Engineer: The target is a DUF6974 domain-containing protein from Alphaproteobacteria, possibly just one domain of it. Its sequence is: MENHMKRQDEIFTPDVQAAFGEAGLLRRVVTQIWNREGLFQNGIIFEYADGDAFIACQDLLKRHYIPKIEMYKTKVVGSRGVIVHEIKREDYE

The binder is a nanobody, numbered sequentially along the chain rather than by an antibody scheme. It starts as: QVQLQESGGGLVQAGGSLRLSCAASGTIDFIIRMGWYRQAPGKEREFVAAIFSTGNTKYADSVKGRFTISRDNAKNTVYLQMNSLKPEDTAVYYCAVSTLSDEGGKFYRYWGQGTQVTVSS

Computed backbone of the complex, before any changes:
Amino acid sequence: MENHMKRQDEIFTPDVQAAFGEAGLLRRVVTQIWNREGLFQNGIIFEYADGDAFIACQDLLKRHYIPKIEMYKTKVVGSRGVIVHEIKREDYE
Amino acid sequence: QVQLQESGGGLVQAGGSLRLSCAASGTIDFIIRMGWYRQAPGKEREFVAAIFSTGNTKYADSVKGRFTISRDNAKNTVYLQMNSLKPEDTAVYYCAVSTLSDEGGKFYRYWGQGTQVTVSS
């Protein structure tokens, strides 16, 4: 977890984060995924404004994220999806 | 390190058309997006249109269907075709280019000097 956070801070500098925002990234969430029986994985959730933003950010990932994580021989598994319904706490208050 | 040269502004009657151009030159690594903003007297600068590195486009609601943004990748030039112009389109139009440098990963946003568009009724 500490190394994952350090890598995220090194890769997503303020300038890089601004570039992703300019391309349409809305939110980046760095996670620790707890698997069963004491196993865990490092994760990142990217939320994009729309499908065009997703595509635009792929170029940035290729240029400024993928090469850096390959230095650490990190195995990466990804999934993508569309938010079809969102309910927040403020929607109930 | 990136210089923007705008052209194509002027005076036109309502219902007319204008085409703005903005050429980017200098050291250009990765262009995230190119676009246009406008500012009328006494108002804040507002977004008009943008084209992303992927070729996808975005428009302000007030100009959808009337304005078309495009680019010439070989010339690093962005164009704004403005049709069916209205007096409320009167403003200084600014070209904007956002980049992320390959070396060092630095974000930059460059602005043109602006070109006046005046639409008479």

What does the site look like?

Analyst: It is mostly helical, spanning target residues T13 to A23 and D50 to H64. Nonpolar side chains such as A19, I55, A56 and L60 lie among the acidic D15, E22, D50, D52 and D59. Every structure and binding outcome here is computed, not measured.

Engineer: In the binder's CDR1 loop, I32 rests against target A19, E22 and A23. Does I32→W make the association less stable?

Analyst: Yes, it is predicted to be less stable than with the starting sequence, which remains our working design. No reliable bound arrangement emerges. Tryptophan's double ring may be too bulky here.

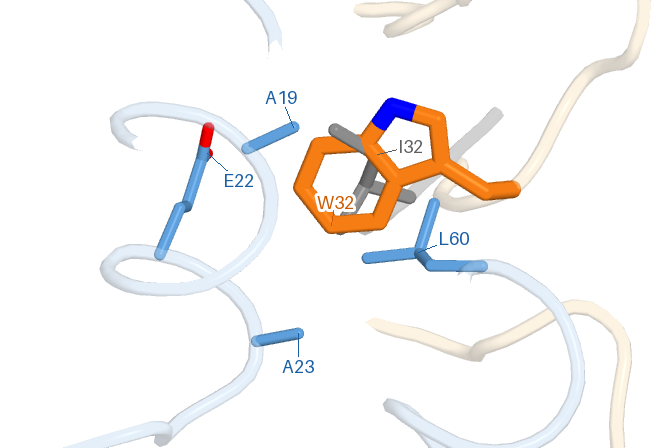
I32→W beside target A19, E22, A23 and L60, with the old side chain gray, the new one orange and target residues blue. Only one of the repeated predictions is pictured each time, with dashes for its possible hydrogen bonds; the description keeps to bonds found in a majority of the models.

Engineer: F30 in CDR1 touches target D59, L60 and R63. In CDR3, D102 and R109 form salt bridges with target R63 and E22, respectively. If I introduce F30→L, D102→N and R109→G, does binding go down?

Analyst: Yes, predicted binding drops, and the binder's placement is uncertain. Removing two charge pairs and an aromatic ring could explain it, though their effects can't be separated.

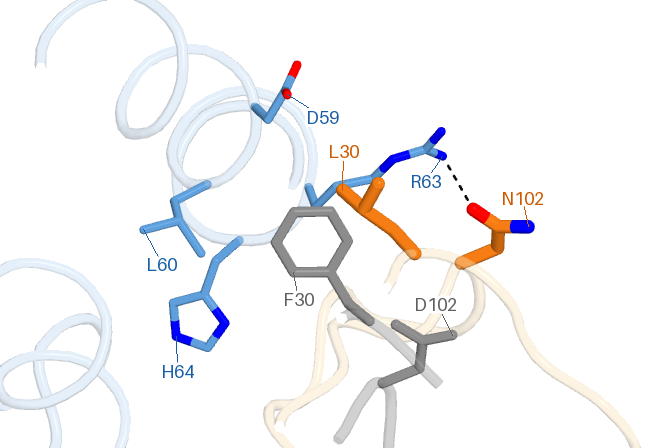
F30→L and D102→N with target D59, L60, R63 and H64.

Engineer: S98 in CDR3 hydrogen-bonds to target E22. Does S98→G leave binding intact when combined with I32→S, by target A19, and D102→W, opposite target R63?

Analyst: No, this design is predicted to impair binding. Its contacts are unresolved, but it plausibly sacrifices a hydrogen bond, nonpolar packing and a salt bridge together.

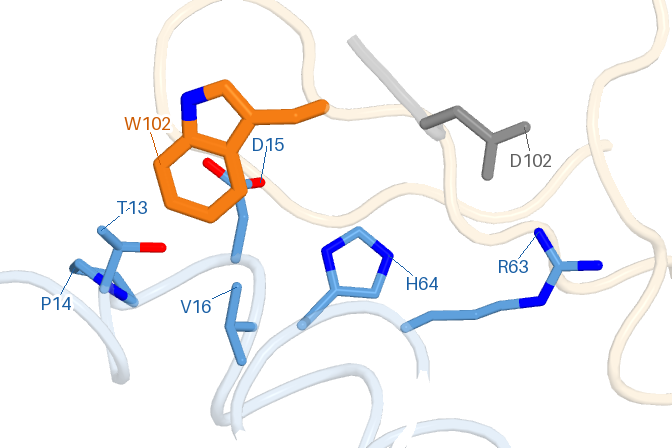
D102→W, overlaid on the working design's pose, near target D15, V16, R63 and H64.

Engineer: S53 in CDR2 hydrogen-bonds to target D59, which binder F30 also touches. Do F30→P and S53→K destabilize the association?

Analyst: Yes, the modelled association is less stable, with no dependable pose. Proline may distort CDR1, and lysine may be too long to replace serine despite its complementary charge.

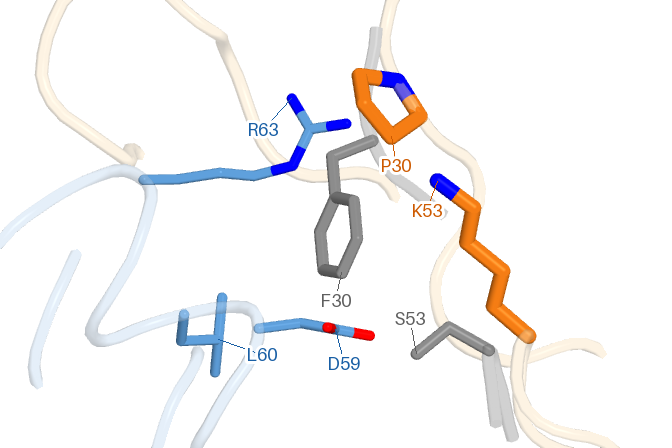
F30→P and S53→K, overlaid on the working design's pose, with target D59, L60 and R63.

Engineer: N56 in CDR2 lies against target D52. If I introduce N56→V, does binding go down?

Analyst: No, predicted binding goes up, and this becomes the working design. Valine keeps that contact and adds target I55, probably a better partner for its branched hydrocarbon than for an amide. Binder T54 also reaches target D59, while binder I32 trades target A23 for L60.

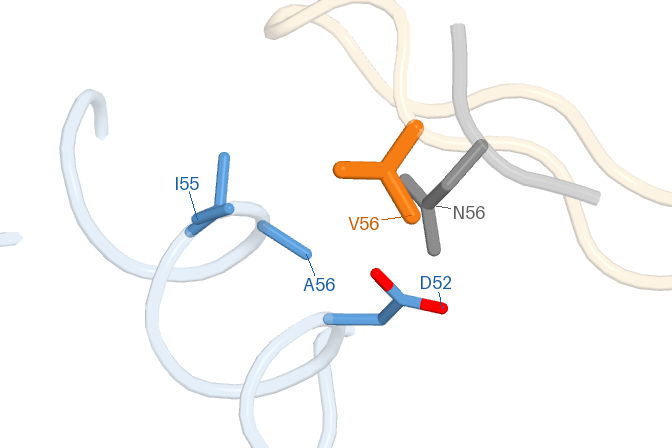
N56→V with target D52, I55 and A56.

Engineer: Binder I32 now touches target A19, E22 and L60, and K106 in CDR3 forms a salt bridge with target D15. Do I32→F and K106→R leave binding intact?

Analyst: Yes, and they improve it in the prediction, so both carry forward. F32 keeps the same partners, while R106 only grazes target D15. Binder V56 gains target A56, and binder L100 gains target V16 and L60, though binder S98 loses its packing against target E22. The ring may seat the nonpolar surfaces better, but neither mutation is tested alone.

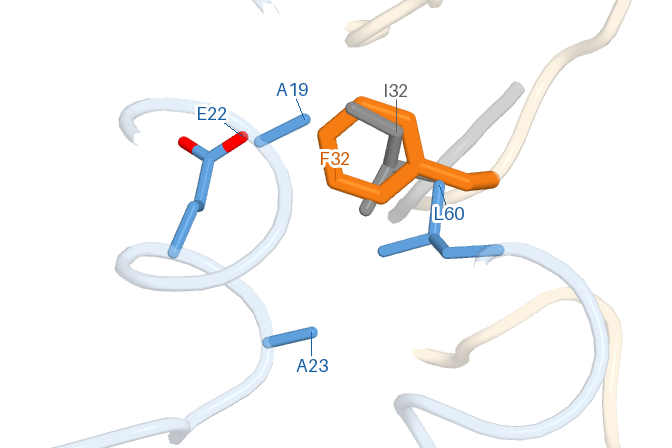
I32→F with target A19, E22, A23 and L60.

Engineer: F52 in CDR2 touches target A23 and A56. In CDR3, L100 meets target V16, A19, L60 and H64, while F107 lies along target D15, A18, A19 and E22. Do F52→Y, L100→N and F107→Y make the association less stable?

Analyst: Yes, far less stable by prediction, with no trustworthy pose. A polar asparagine in leucine's largely nonpolar surroundings is a plausible cause, although three things change at once.

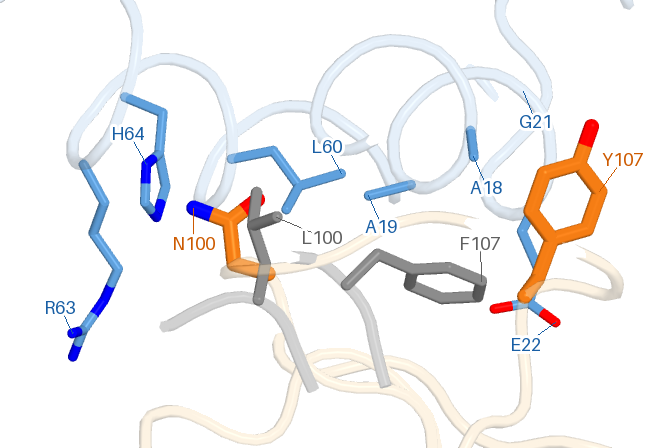
L100→N and F107→Y, overlaid on the working design's pose, near target A18, A19, E22, L60 and H64.

Engineer: T54 in CDR2 hydrogen-bonds to the backbone of target I55 and nestles against I55, A56 and D59. With T54→M, does binding go down?

Analyst: Yes, computed binding drops sharply, and the binder can't be placed with confidence. Methionine is longer and has no hydroxyl, so it probably crowds the helix while forfeiting the hydrogen bond.

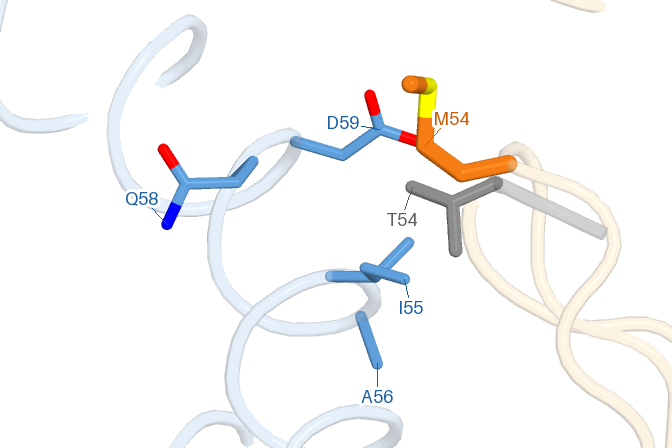
T54→M with target I55, A56, Q58 and D59.

Engineer: K58 in CDR2 pairs with target D50. Binder F107 has a backbone hydrogen bond to target D15 besides its packing, and its neighbour Y108 has no steady contact. Do K58→R, F107→Y and Y108→R leave binding intact?

Analyst: Yes, and predicted binding improves, so all three join the working design. R58 forms salt bridges with both target D50 and D52. Y107 keeps the old contacts and adds a hydrogen bond to target E22, while R108 just brushes target D15. Extra hydrogen-bond donors and positive charge likely suit this acidic surface, but the credit belongs to the group.

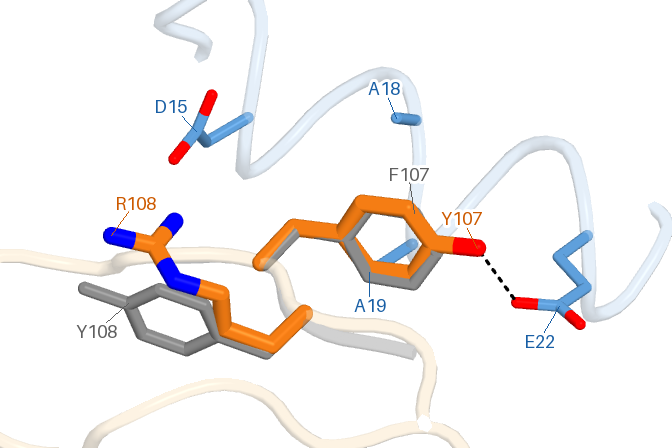
F107→Y and Y108→R with target D15, A18, A19 and E22.

Engineer: Neither I31 in CDR1 nor G104 in CDR3 consistently touches the target. Do I31→V and G104→T destabilize the association?

Analyst: No, predicted stability is about the same, so the working design stays. Neither replacement engages the target, which probably explains it. Target H64 swaps a backbone hydrogen bond from binder S101 for a hydrogen bond with binder D102.

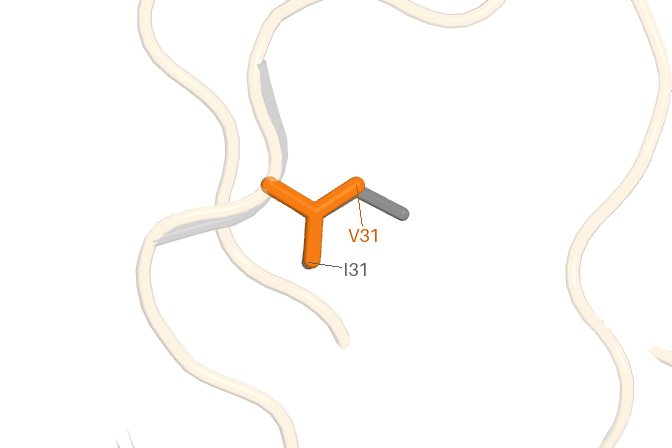
I31→V, with no target residue near enough to draw.

Engineer: I28 in CDR1, like G104, lacks a steady contact, while binder F52 touches target A23 and A56. If I introduce I28→L, F52→Y and G104→T, does binding go down?

Analyst: No, it holds steady in the prediction, and none is kept. Y52 retains the packing and hydrogen-bonds to the backbone of target E22, while L28 and T104 stay unengaged. Binder R106 gains a salt bridge to target D15, binder R58 loses its bridge to target D52, and target H64 swaps partners again. These shifts seem to amount to little.

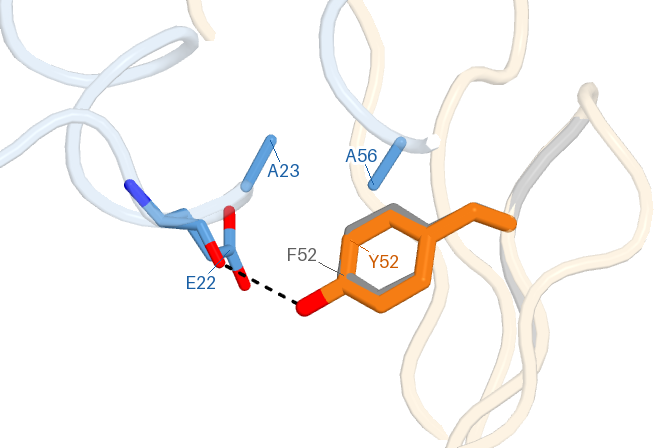
F52→Y with target E22, A23 and A56.

Engineer: Does F52→Y alone, against those same two target alanines, leave binding intact?

Analyst: Yes, predicted binding is essentially untouched, and F52 stays. The hydrogen bond to target E22's backbone reappears, and binder R58 again loses target D52. The hydroxyl may gain little by exchanging water for a protein partner.

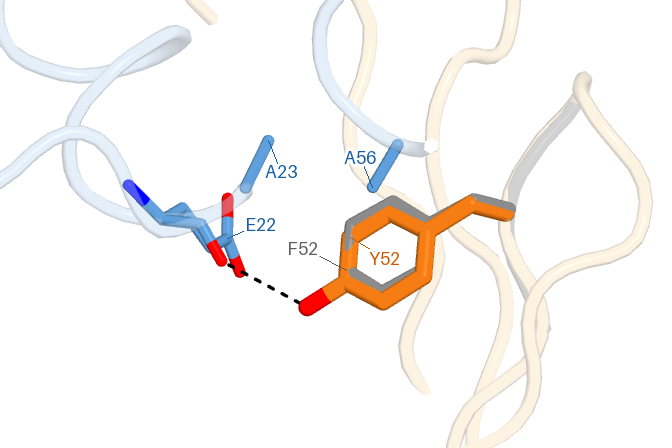
F52→Y beside target E22, A23 and A56.

Engineer: M34 in CDR1 has no lasting target contact. Does M34→S, together with F52→Y and G104→T, make the association less stable?

Analyst: No, computed stability is about the same, and the working design stands. S34 and T104 make no steady contact, Y52 makes its extra hydrogen bond, and the swap at target H64 recurs. Binder R58 keeps both bridges here, which suggests that tyrosine's bond adds little even then.

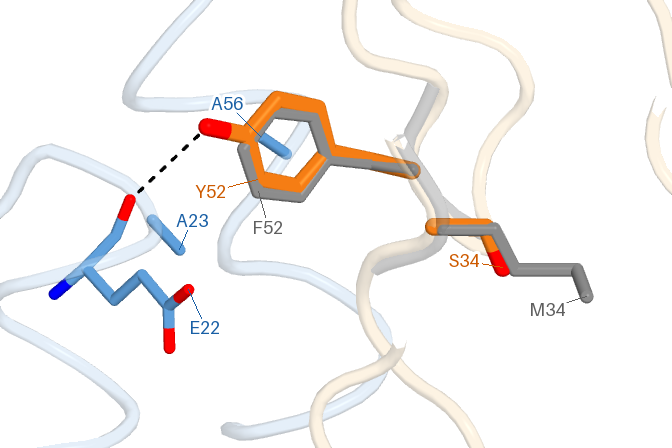
F52→Y and M34→S with target E22, A23 and A56.

Engineer: Binder F32 sits against target A19, E22 and L60, binder S53 bonds to target D59, and binder R58 bridges target D50 and D52. With F32→W, S53→K and R58→L, does binding go down?

Analyst: Yes, predicted binding falls steeply, leaving no reliable contacts to read. Leucine cannot form salt bridges, and both other mutations appeared in earlier designs that fared worse, so all three may contribute.

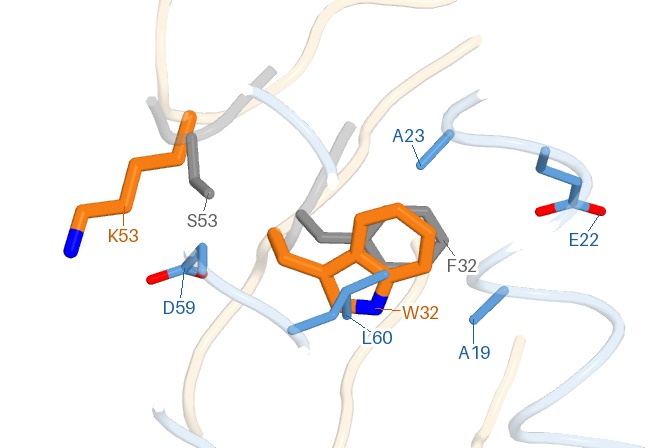
F32→W and S53→K with target A19, E22, A23, D59 and L60.

Engineer: Binder F52 covers target A23 and A56, and binder Y107 covers target D15, A18, A19 and E22. Do F52→I and Y107→L leave binding intact?

Analyst: No, they impair modelled binding. I52 retains only target A56. L107 holds target D15 and A18 but loses A19 and E22. Binder R58 also loses both salt bridges, and binder L100 loses target L60. The smaller side chains probably can't span the surface that the rings cover.

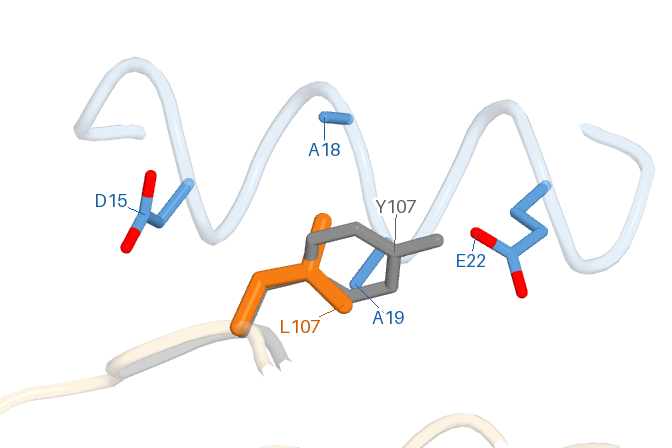
Y107→L with target D15, A18, A19 and E22.

Engineer: Binder I28, M34 and G104 all lack steady target contacts. Do I28→L, M34→S and G104→T together destabilize the association?

Analyst: No, expected stability is about the same, and they aren't adopted. Only the familiar swap at target H64 appears, consistent with these positions lying outside the contact surface.

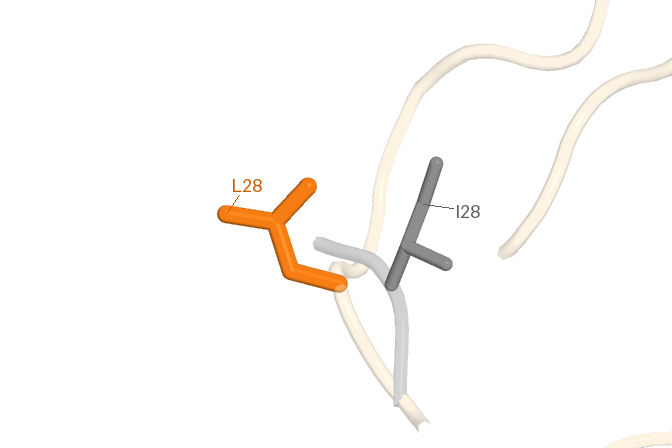
I28→L, with no target residue close enough to show.

Engineer: Binder F32 and L100 both touch target A19 and L60. If I introduce F32→R and L100→I, does binding go down?

Analyst: Yes, predicted binding drops a long way, and no convincing pose forms. Arginine may bury a charge against nonpolar residues, and isoleucine's different branching may fit poorly. Either could be responsible.

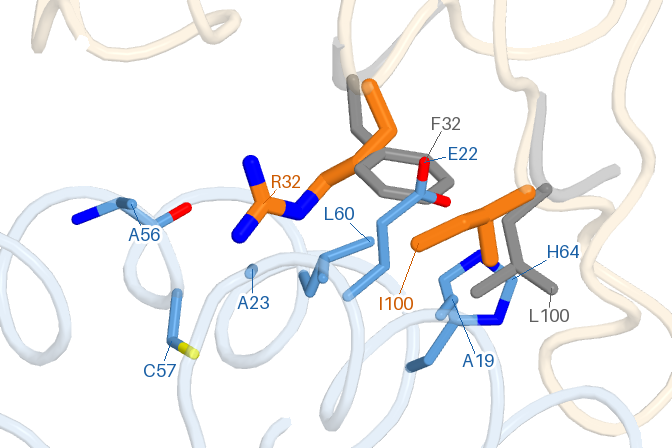
F32→R and L100→I, overlaid on the working design's pose, near target A19, E22, A56, L60 and H64.

Engineer: Which design comes out best overall?

Analyst: The one carrying I32→F, N56→V, K58→R, K106→R, F107→Y and Y108→R. It is predicted to bind far better than the start, with moderate confidence in its interface. Its sequence is: QVQLQESGGGLVQAGGSLRLSCAASGTIDFIFRMGWYRQAPGKEREFVAAIFSTGVTRYADSVKGRFTISRDNAKNTVYLQMNSLKPEDTAVYYCAVSTLSDEGGRYRRYWGQGTQVTVSS

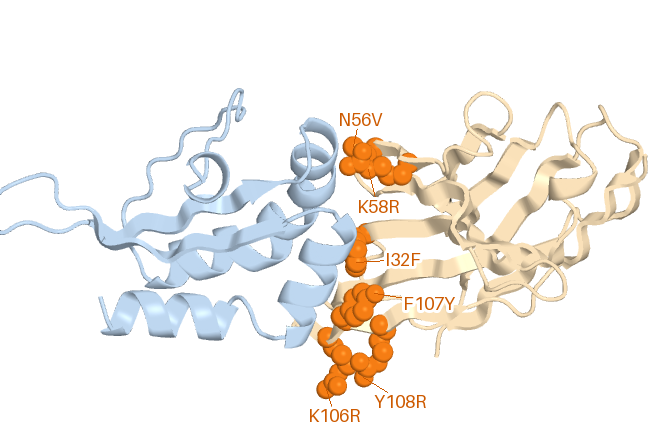
The final complex, with the target pale blue, the binder pale orange and side chains that differ from the start as orange spheres.

Engineer: What does this target want from a binder?

Analyst: The predictions favor closely fitted nonpolar side chains over the target's alanines, I55 and L60: binder F30, F32, V56 and L100, with aromatic rings at 52 and 107. Phenylalanine and tyrosine serve about equally at 52. Among the retained mutations, only N56→V shows its benefit in isolation.

Around that core, they favor the binder's small hydroxyl-bearing S53, T54 and S98 for hydrogen bonds, plus complementary charges. Binder R33 and R109 face target E22, binder R58 faces target D50 and D52, and binder D102 faces target R63. The mutations tried at binder positions 28, 31, 34 and 104 make little difference.

The predictions argue directly against tryptophan at binder position 32 and methionine at 54. Less certainly, because the mutations come in groups, they disfavor polar or charged residues at 32 and 100, lysine at 53, replacing the interface's aromatic rings with smaller side chains, and stripping the salt bridges at 58, 102 and 109.